# Antibody substitutions against transmembrane protein 256

The starting design is an antibody Fv set against transmembrane protein 256 from jawed vertebrates.

Target: MAWLRVGALSGSVAVAAAAYGAHGFRRSDRDDYQKEIFETANRYHILHSLVLLSVPRCRRPGVAGALLSAGMTLFCGPFYYFAVTGDPSLNRAAPVGGTLLILGWAAMAL

Starting design: VH: QVQLVQSGAEVKKPGSSVKVSCKASGGSILYYYISWVRQAPGQGLEWMGSIIAVEGTANYAQKFQGRVTITADESTSTAYMELSSLRSEDTAVYYCARRENSRLGHWGQGTLVTVSS VL: DIQMTQSPSSVSASVGDRVTITCRASQGGHYKINWYQQKPGKAPKLLIYATDKLESGVPSRFSGSGSGTDFTLTISSLQPEDFATYYCQQSDTTPTFGQGTKVEIK

Backbone model:
């Protein structure tokens, strides 16, 4: 139940960010790549919020939930930061985040 | 603070090609567009094209499509612009600039390319 | 492509004068304008970004304004070091420049 609530809240934030991306952020004077990265971060954010809704059904929900949440934070967070600010200094965390997401999906299966 | 250092001046014959380099130090080019802008003697600024190294894709101004090739090597933080089929009208100073947040805040020193018959 | 047209093409002014340069875009939109200064033999230097924001290290006598298709750069009190050519630029991924305005100091 806790992971369902985290996933639902995260999903709500992700949809709000999508609305900002479509209406506010797209019209801003950021580079096209910043806009592209926002959309990528938002897509992963939404998708992994949905995965969190299923975490309570797996054998080890604490492990899977922690890996997916940490992975989502380290993958999406730096890309949102870069998209908004133009500062890529946090982007080197994204590979770590992606690895944690892979491990989190695998943990769902075990 | 990023600095962009370009290759030296060149003298070329019509019909040949030129390749100008632009090396970034003190910063990366991976997540930034590198733009190429030229200026003929006594003339204004003319955008030629841009590249972003992380995607490896370049955009070109219509005027230069087919004659210009822009590439980047992220391992050396260096962008390249090659202009082929040179004409006397291509005599200009060629600048590279790093774009961030939709503005060109860091410029190279410029490379004079002279095309003489 | 959005074309940027500057006016005037040149202006002669005295130190202390207020100088205004205009830039007109061929199409309206929600895009922003950058302004660059170029001195002879030197690379352009960014002065104003996002229409009205002052770049770090640029004196406050420079300001930008405008919306839609009409944009301005203002130098409130012209200094000897402001002798240069000024370019507006539409700030999307295809950075289209105006043709330039030369400011000459009498």
């Amino acid at each position: 139940m806790a992971w369902l609530r985290v996933g639902a809240l995260s999903g709500s934030v992700a949809v709000a960010a999508a609305a900002y991306g479509a209406h506010g952020f797209r019209r801003s004077d950021r580079d096209d790549y910043q806009k592209e990265i926002f959309e990528t971060a938002n897509r992963y954010h939404i998708l992994h919020s949905l995965v969190l809704l299923s975490v309570p059904r797996c054998r080890r929900p604490g492990v899977a939930g922690a890996l997916l949440s940490a992975g989502m934070t380290l993958f999406c967070g730096p890309f949102y930061y870069f998209a908004v600010t133009g500062d890529p200094s946090l982007n080197r965390a994204a590979p770590v985040g992606g690895t944690l997401l892979i491990l989190g999906w695998a943990a769902m299966a075990l | 603070q990023v600095q962009l250092v370009q290759s030296g001046a060149e003298v070329k014959k019509p019909g040949s090609s030129v390749k100008v380099s632009c090396k970034a130090s003190g910063g990366s080019i991976l997540y930034y567009y590198i733009s190429w802008v030229r200026q003929a003697p006594g003339q204004g600024l003319e955008w030629m094209g841009s590249i972003i190294a992380v995607e490896g894709t370049a955009n070109y101004a219509q005027k230069f499509q087919g004659r210009v090739t822009i590439t980047a090597d992220e391992s050396t933080s260096t962008a390249y612009m090659e202009l082929s089929s040179l004409r006397s009208e291509d005599t200009a100073v060629y600048y590279c600039a790093r774009r961030e947040n939709s503005r060109l805040g860091h410029w190279g020193q410029g490379t004079l390319v002279t095309v003489s018959s | 492509d959005i074309q940027m047209t500057q006016s005037p093409s040149s202006v002669s002014a005295s130190v202390g004068d207020r100088v205004t340069i205009t830039c007109r875009a061929s199409q309206g939109g929600h895009y922003k304008i950058n302004w660059y200064q170029q001195k002879p033999g030197k690379a352009p230097k960014l002065l104003i970004y996002a229409t009205d924001k002052l770049e770090s290290g640029v004196p406050s006598r420079f300001s930008g304004s405008g919306s839609g298709t009409d944009f301005t750069l203002t130098i409130s009190s012209l200094q000897p070091e402001d002798f240069a050519t000024y370019y507006c630029q539409q700030s999307d991924t295809t950075p289209t420049f105006g043709q330039g305005t030369k400011v000459e100091i009498k």

Heavy-chain residues carry the prefix H:, light-chain residues L:, and target residues no prefix. Numbering runs sequentially along each chain. Every structure and outcome here is computed, and no binding has been measured.

The heavy chain makes most of the starting contacts. CDR-H3 lies against the target's Asp29–Arg30–Asp31 loop, CDR-H2 gathers around the target's Tyr33, and CDR-H1 reaches from Asp31 and Tyr33 across to Phe82, Pro88 and Asn91. The light chain touches Asp29. Each mutant is compared with the parent sequence, meaning the best design so far.

## H:Asn101→Asp

H:Asn101 in CDR-H3 hydrogen-bonds to Gln34 and the backbone of Thr85, and to Asp31 through its own backbone. Can the similarly shaped aspartate stand in for it?

Predicted binding is much weaker, and the mutant has no reliable pose. Aspartate lacks the amide's hydrogen-bond donor and brings negative charge near an acidic loop, either of which could explain the loss.

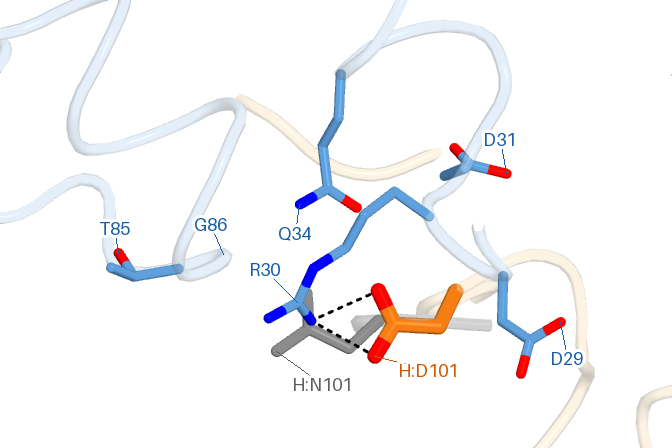
H:Asn101→Asp near Asp31, Gln34 and Thr85, with the old side chain in gray, the new one in orange and target residues in blue. Here and below, any dashes link polar atoms that lie close in one sampled model; the description keeps to bonds found in a majority of the models.

## H:Ser102→His

H:Ser102 rests on Asp29 and hydrogen-bonds to the backbone of Asp29, Arg30 and Asp31. What happens with histidine here?

The substitution is predicted to weaken binding. Histidine lies against Arg30 and Asp31 and keeps some hydrogen bonding, but loses the bonds to the backbone of Asp29 and Asp31, while H:Arg99 stops packing against Asp31. The ring probably fits the loop less closely than a small hydroxyl does.

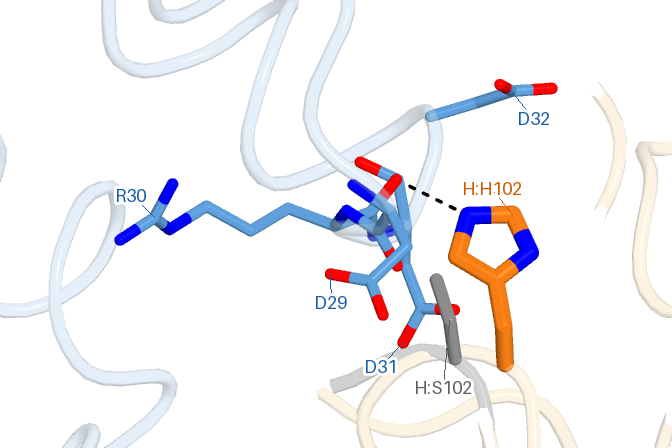
H:Ser102→His beside Asp29, Arg30 and Asp31.

## H:Val54→Arg

H:Val54 in CDR-H2 packs against the target's Tyr33. How does a long, charged arginine compare?

Predicted binding is weaker. Arginine hydrogen-bonds to Tyr33 in place of the packing, which suggests that compact nonpolar contact is worth more beside this ring.

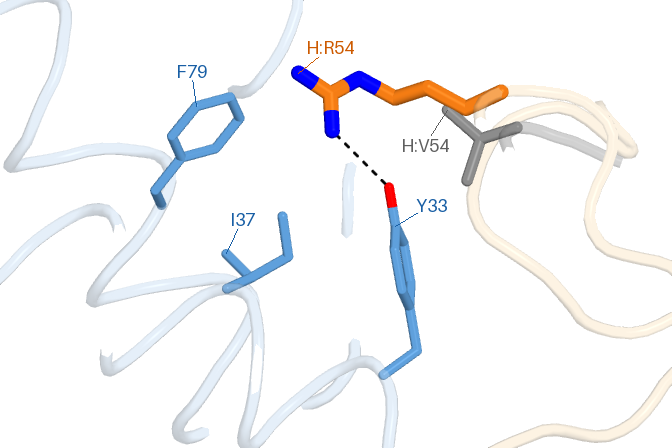
H:Val54→Arg with the target's Tyr33, Ile37 and Phe79.

## H:Tyr33→Gln

H:Tyr33 in CDR-H1 leans on Asp31 and the target's own Tyr33. What does glutamine do in its place?

This mutant is predicted to bind more weakly. Glutamine makes no lasting contact with the target, and a new hydrogen bond from H:Ser102 to Asp31 apparently cannot make up the difference.

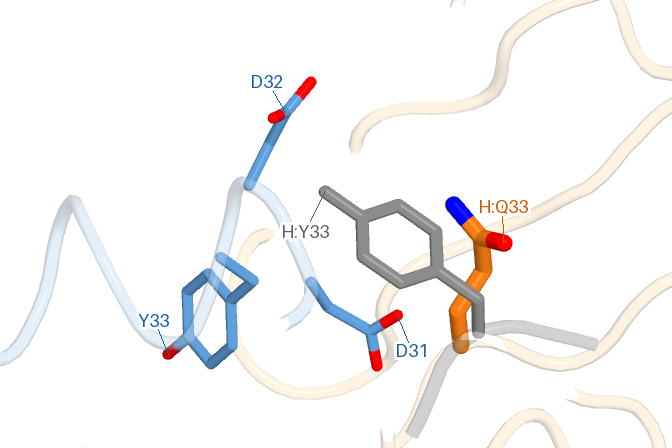
H:Tyr33→Gln near the target's Asp31, Asp32 and Tyr33.

## H:Glu55→Leu

H:Glu55 in CDR-H2 packs against the target's Tyr33 but sits close to the like charge of Glu36. What follows from swapping it for uncharged leucine?

Predicted binding is far weaker, with no dependable placement of the antibody. The contacts do not explain this, since removing a repulsion might be expected to help. A polar side chain may matter here for solvation or loop shape.

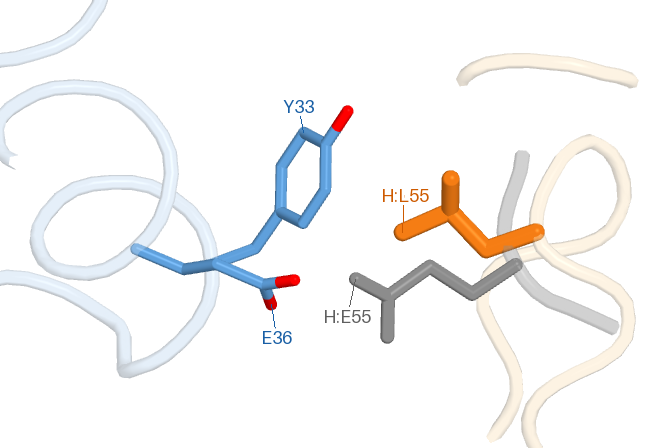
H:Glu55→Leu laid onto the parent's pose, beside the target's Tyr33 and Glu36.

## L:Lys32→Phe

L:Lys32 in CDR-L1 touches Asp29 without forming a salt bridge. How does phenylalanine fare next to this acidic residue?

The substitution is predicted to strengthen binding, and the mutant becomes the parent sequence. The ring covers Ser28 as well as Asp29, and H:Asn101 now packs against Arg30. Lysine's charge was probably contributing little, so a broad, rigid surface serves better.

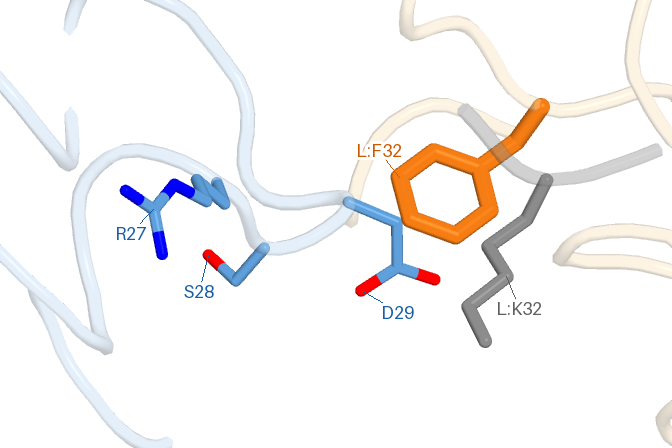
L:Lys32→Phe alongside Arg27, Ser28 and Asp29.

## H:Ser102→Tyr

In the new parent, H:Ser102 still hydrogen-bonds to the backbone from Asp29 to Asp31. Can tyrosine, which also has a hydroxyl, do the same job?

Predicted binding is much weaker, and no trustworthy pose emerges. Tyrosine holds its hydroxyl at the far end of a large ring, probably too distant for these bonds and too bulky for the space.

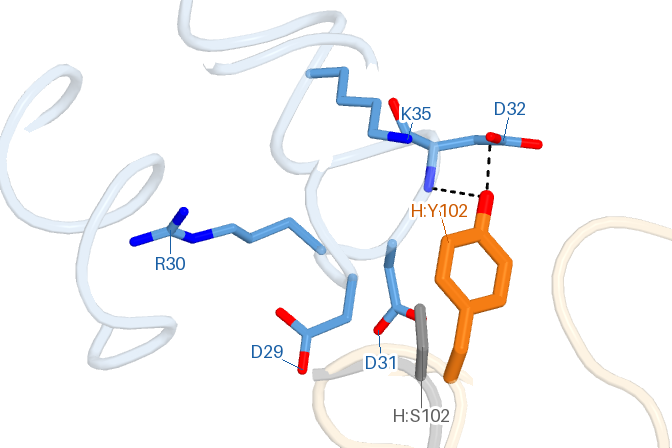
H:Ser102→Tyr with the target's Asp29 through Asp32 and Lys35.

## H:Arg99→Phe

H:Arg99 in CDR-H3 packs against Asp31 and forms a salt bridge with it. What is the effect of an aromatic ring here?

It is predicted to weaken binding greatly. Phenylalanine still touches Asp31 but cannot pair with its charge. H:Tyr33 loses contact with Asp31 and H:Asn101 with Arg30, although H:Glu55 gains a hydrogen bond to the target's Tyr33 and eases away from Glu36. The missing salt bridge is the likeliest cause.

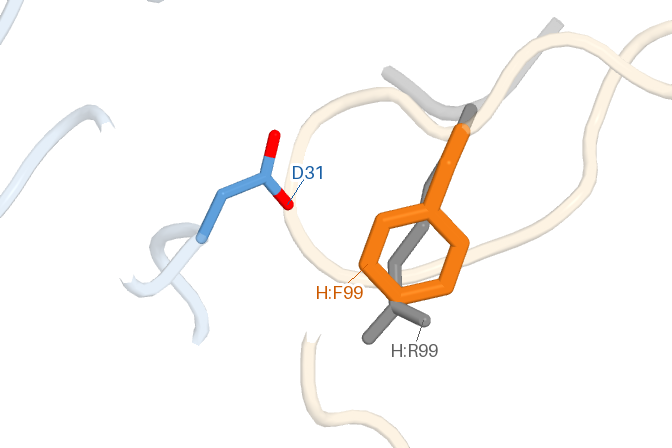
H:Arg99→Phe next to Asp31.

## H:Ser102→His with L:Phe32 present

H:Ser102 bonds to the backbone of the Asp29–Asp31 loop, which L:Phe32 now also touches. Does histidine behave differently in this setting?

Against this parent, predicted binding is far weaker. Histidine again packs against Arg30 and Asp31 while giving up part of serine's hydrogen bonding, and neighboring H:Arg103 loses a salt bridge to Asp29. The larger side chain seems to disturb how CDR-H3 meets the loop.

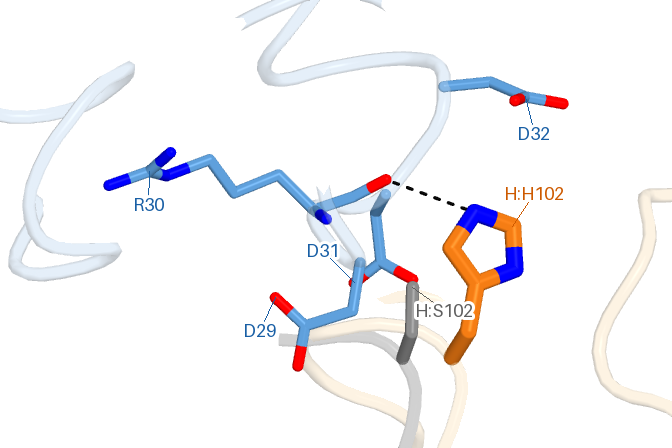
H:Ser102→His in the L:Phe32 background, beside Asp29, Arg30 and Asp31.

## H:Tyr33→Met

H:Tyr33 still lies against the target's Asp31 and Tyr33. How does flexible, nonpolar methionine compare?

The mutant is predicted to bind much more weakly. Like glutamine, methionine finds no stable contact, and H:Asn101 comes off Arg30. It probably offers neither the ring's flat surface nor any attraction to Asp31.

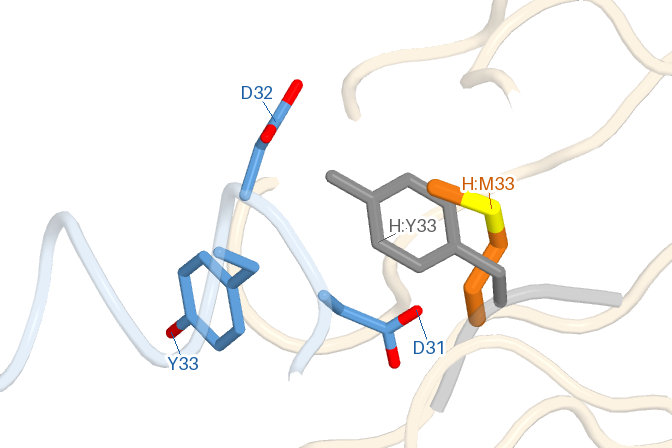
H:Tyr33→Met near the target's Asp31, Asp32 and Tyr33.

## H:Tyr33→Arg

Arginine is next to replace the H:Tyr33 ring that contacts the target's Asp31 and Tyr33. Which way does predicted binding move?

Predicted binding is stronger, and this mutant is carried forward as the parent sequence. Arginine gives up the target's Tyr33 but packs against Asp31 and forms a salt bridge with it. That charge pairing, unavailable to glutamine or methionine, likely explains the gain.

The neighbors adjust too. H:Asn101 now bonds to Asp31 backbone to backbone, H:Ser102 trades its bonds to the Asp29 and Arg30 backbone for one to the Asp29 side chain, and L:Asp92 comes near the like charge of Asp32.

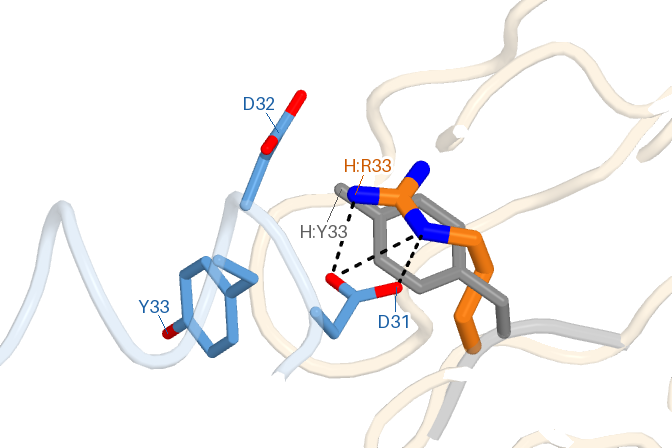
H:Tyr33→Arg near the target's Asp31, Asp32 and Tyr33.

## H:Tyr32→Ser

H:Tyr32 in CDR-H1 packs against Pro88. What happens when it shrinks to serine?

The substitution is predicted to weaken binding sharply. Serine makes no persistent contact, and H:Tyr31 also leaves Pro88, picking up Phe79. L:Asp92 moves away from Asp32, but the change is still costly. Aromatic rings pack well on proline, and this one may also help position its neighbor.

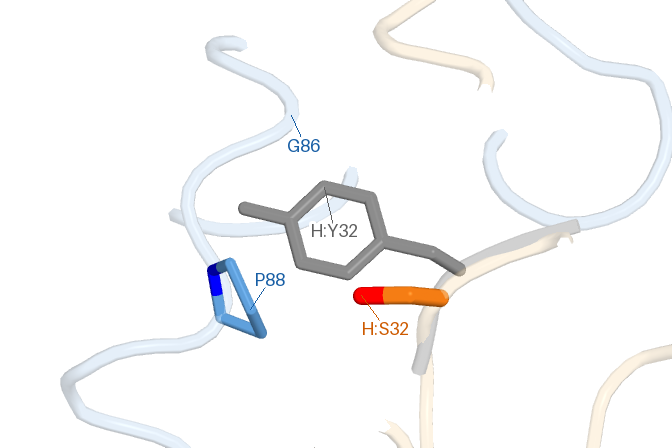
H:Tyr32→Ser with Gly86 and Pro88.

## H:Ile52→Leu

H:Ile52 in CDR-H2 sits against the target's Tyr33. Is its isomer leucine interchangeable with it?

Predicted binding is weaker. Leucine keeps the Tyr33 contact, and H:Ser102 regains a bond to the Arg30 backbone. However, L:Thr93 loses a hydrogen bond to Asp32 as L:Asp92 also withdraws from it. The different branching may shift the antibody's seating, though the local contacts give no clear cause.

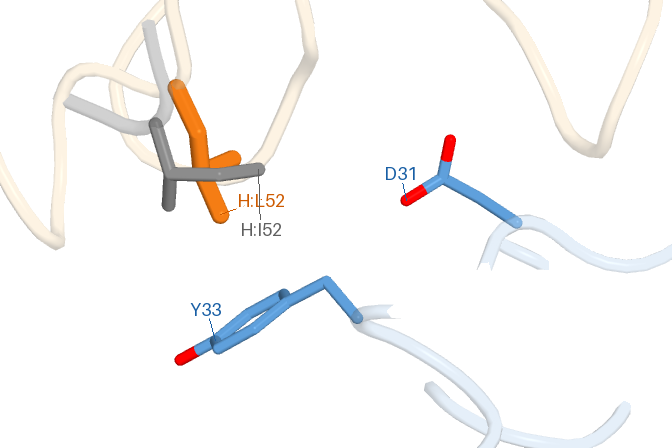
H:Ile52→Leu beside the target's Asp31 and Tyr33.

## H:Ser102→Pro

H:Ser102 now rests on Asp29 and hydrogen-bonds to it. What does compact, rigid proline do here?

This mutant's predicted binding is far weaker. Proline still touches Asp29 but cannot donate a hydrogen bond, and the backbone bond between H:Asn101 and Asp31 disappears. New contacts from H:Asn101 to Gln34 and from L:His30 to Arg27 do not compensate. Proline probably distorts CDR-H3 as well as removing the hydroxyl.

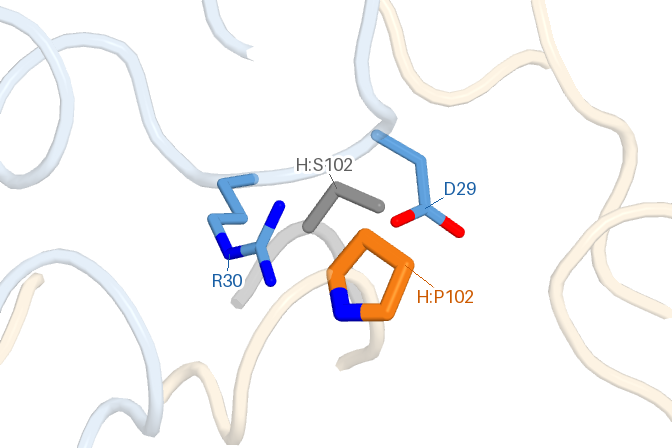
H:Ser102→Pro next to Asp29 and Arg30.

## H:Arg99→Tyr

H:Arg99 shares the pairing with Asp31 with H:Arg33. With that other arginine present, can tyrosine take its place?

The substitution is predicted to weaken binding heavily. Tyrosine only grazes Asp31. H:Asn101 exchanges its backbone bond with Asp31 for a bond to the Thr85 backbone, and H:Ser102 shifts from the Asp29 side chain to the loop's backbone. Together with the phenylalanine result, this suggests that the position needs its positive charge even when H:Arg33 is nearby.

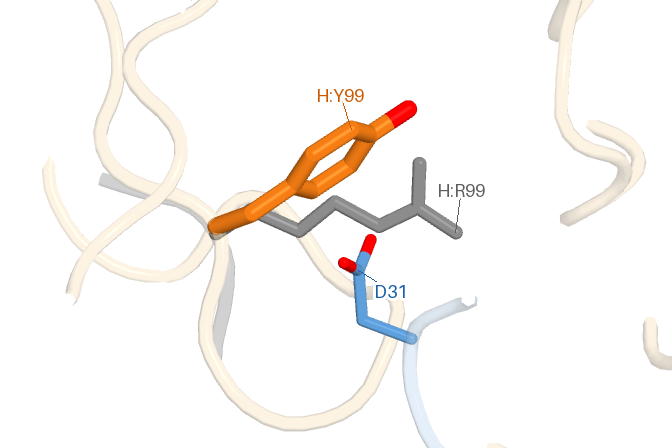
H:Arg99→Tyr next to Asp31.

## H:Tyr31→Arg

H:Tyr31 in CDR-H1 packs against Phe82, Pro88 and Asn91. How does arginine suit this part of the target?

Predicted binding is much weaker, and the complex has no convincing pose. This largely nonpolar patch lies near the target's Arg92, so arginine probably sacrifices ring packing without finding an acidic partner.

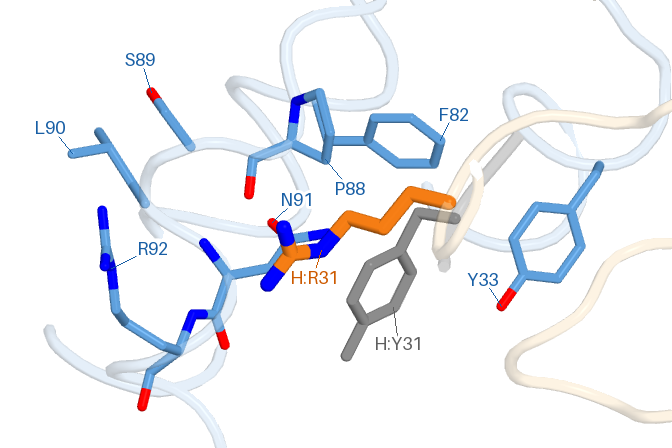
H:Tyr31→Arg laid onto the parent's pose, near Phe82, Pro88, Asn91 and Arg92.

## H:Ser102→Gly

H:Ser102 packs against Asp29 and hydrogen-bonds to it. What if glycine removes the side chain altogether?

The mutant is predicted to bind more weakly. Glycine bonds to Asp31 through its backbone, but the Asp29 contacts vanish. H:Arg33 switches its salt bridge from Asp31 to Asp32, and H:Asn101 trades its backbone bond with Asp31 for a bond to the Thr85 backbone. Small size alone seems insufficient, and serine's hydroxyl likely helps keep the loops aligned.

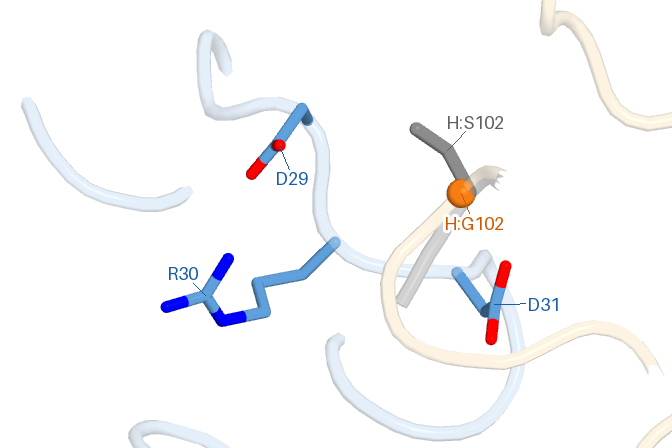
H:Ser102→Gly beside Asp29, Arg30 and Asp31.

## What the target wants from a binder

The best design carries L:Lys32→Phe and H:Tyr33→Arg. Its predicted binding is much stronger than that of the starting design, and its interface is modelled with confidence.

Final design: VH: QVQLVQSGAEVKKPGSSVKVSCKASGGSILYYRISWVRQAPGQGLEWMGSIIAVEGTANYAQKFQGRVTITADESTSTAYMELSSLRSEDTAVYYCARRENSRLGHWGQGTLVTVSS VL: DIQMTQSPSSVSASVGDRVTITCRASQGGHYFINWYQQKPGKAPKLLIYATDKLESGVPSRFSGSGSGTDFTLTISSLQPEDFATYYCQQSDTTPTFGQGTKVEIK

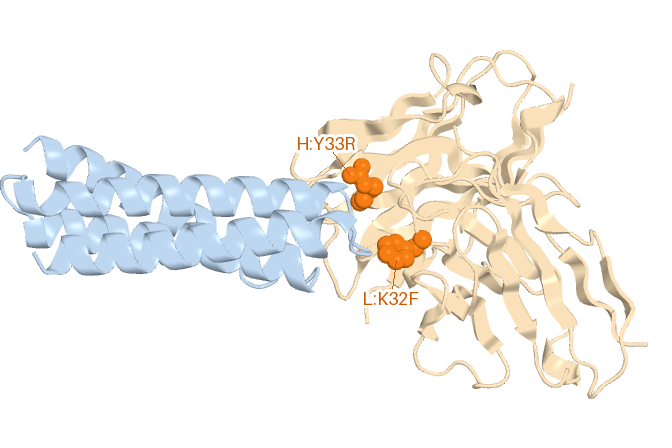
The whole final complex, with the target in pale blue, the binder in pale orange and the side chains that differ from the start as orange spheres.

The predictions favor positive charge aimed at Asp31, supplied by both H:Arg33 and H:Arg99. Along the same loop, they favor a neutral amide at H:Asn101, a small hydroxyl at H:Ser102, and an aromatic ring at L:Phe32 over Ser28 and Asp29. L:Ala50 on Asp29 and L:Thr93 on Asp32 add contacts whose side-chain preferences are untested.

Elsewhere, the predictions favor keeping the rings of H:Tyr31 and H:Tyr32 on the Pro88 patch. Around the target's Tyr33, they favor the branched, nonpolar H:Ile52 and H:Val54, together with H:Glu55.

They argue against aspartate at H:101, against bulky rings, proline or glycine at H:102, and against aromatic replacements for H:Arg99. Flexible neutral side chains at H:33 also fare poorly, as does arginine at H:31 or H:54, where it gains no salt bridge. Even a conservative swap such as H:Ile52→Leu is predicted to weaken binding.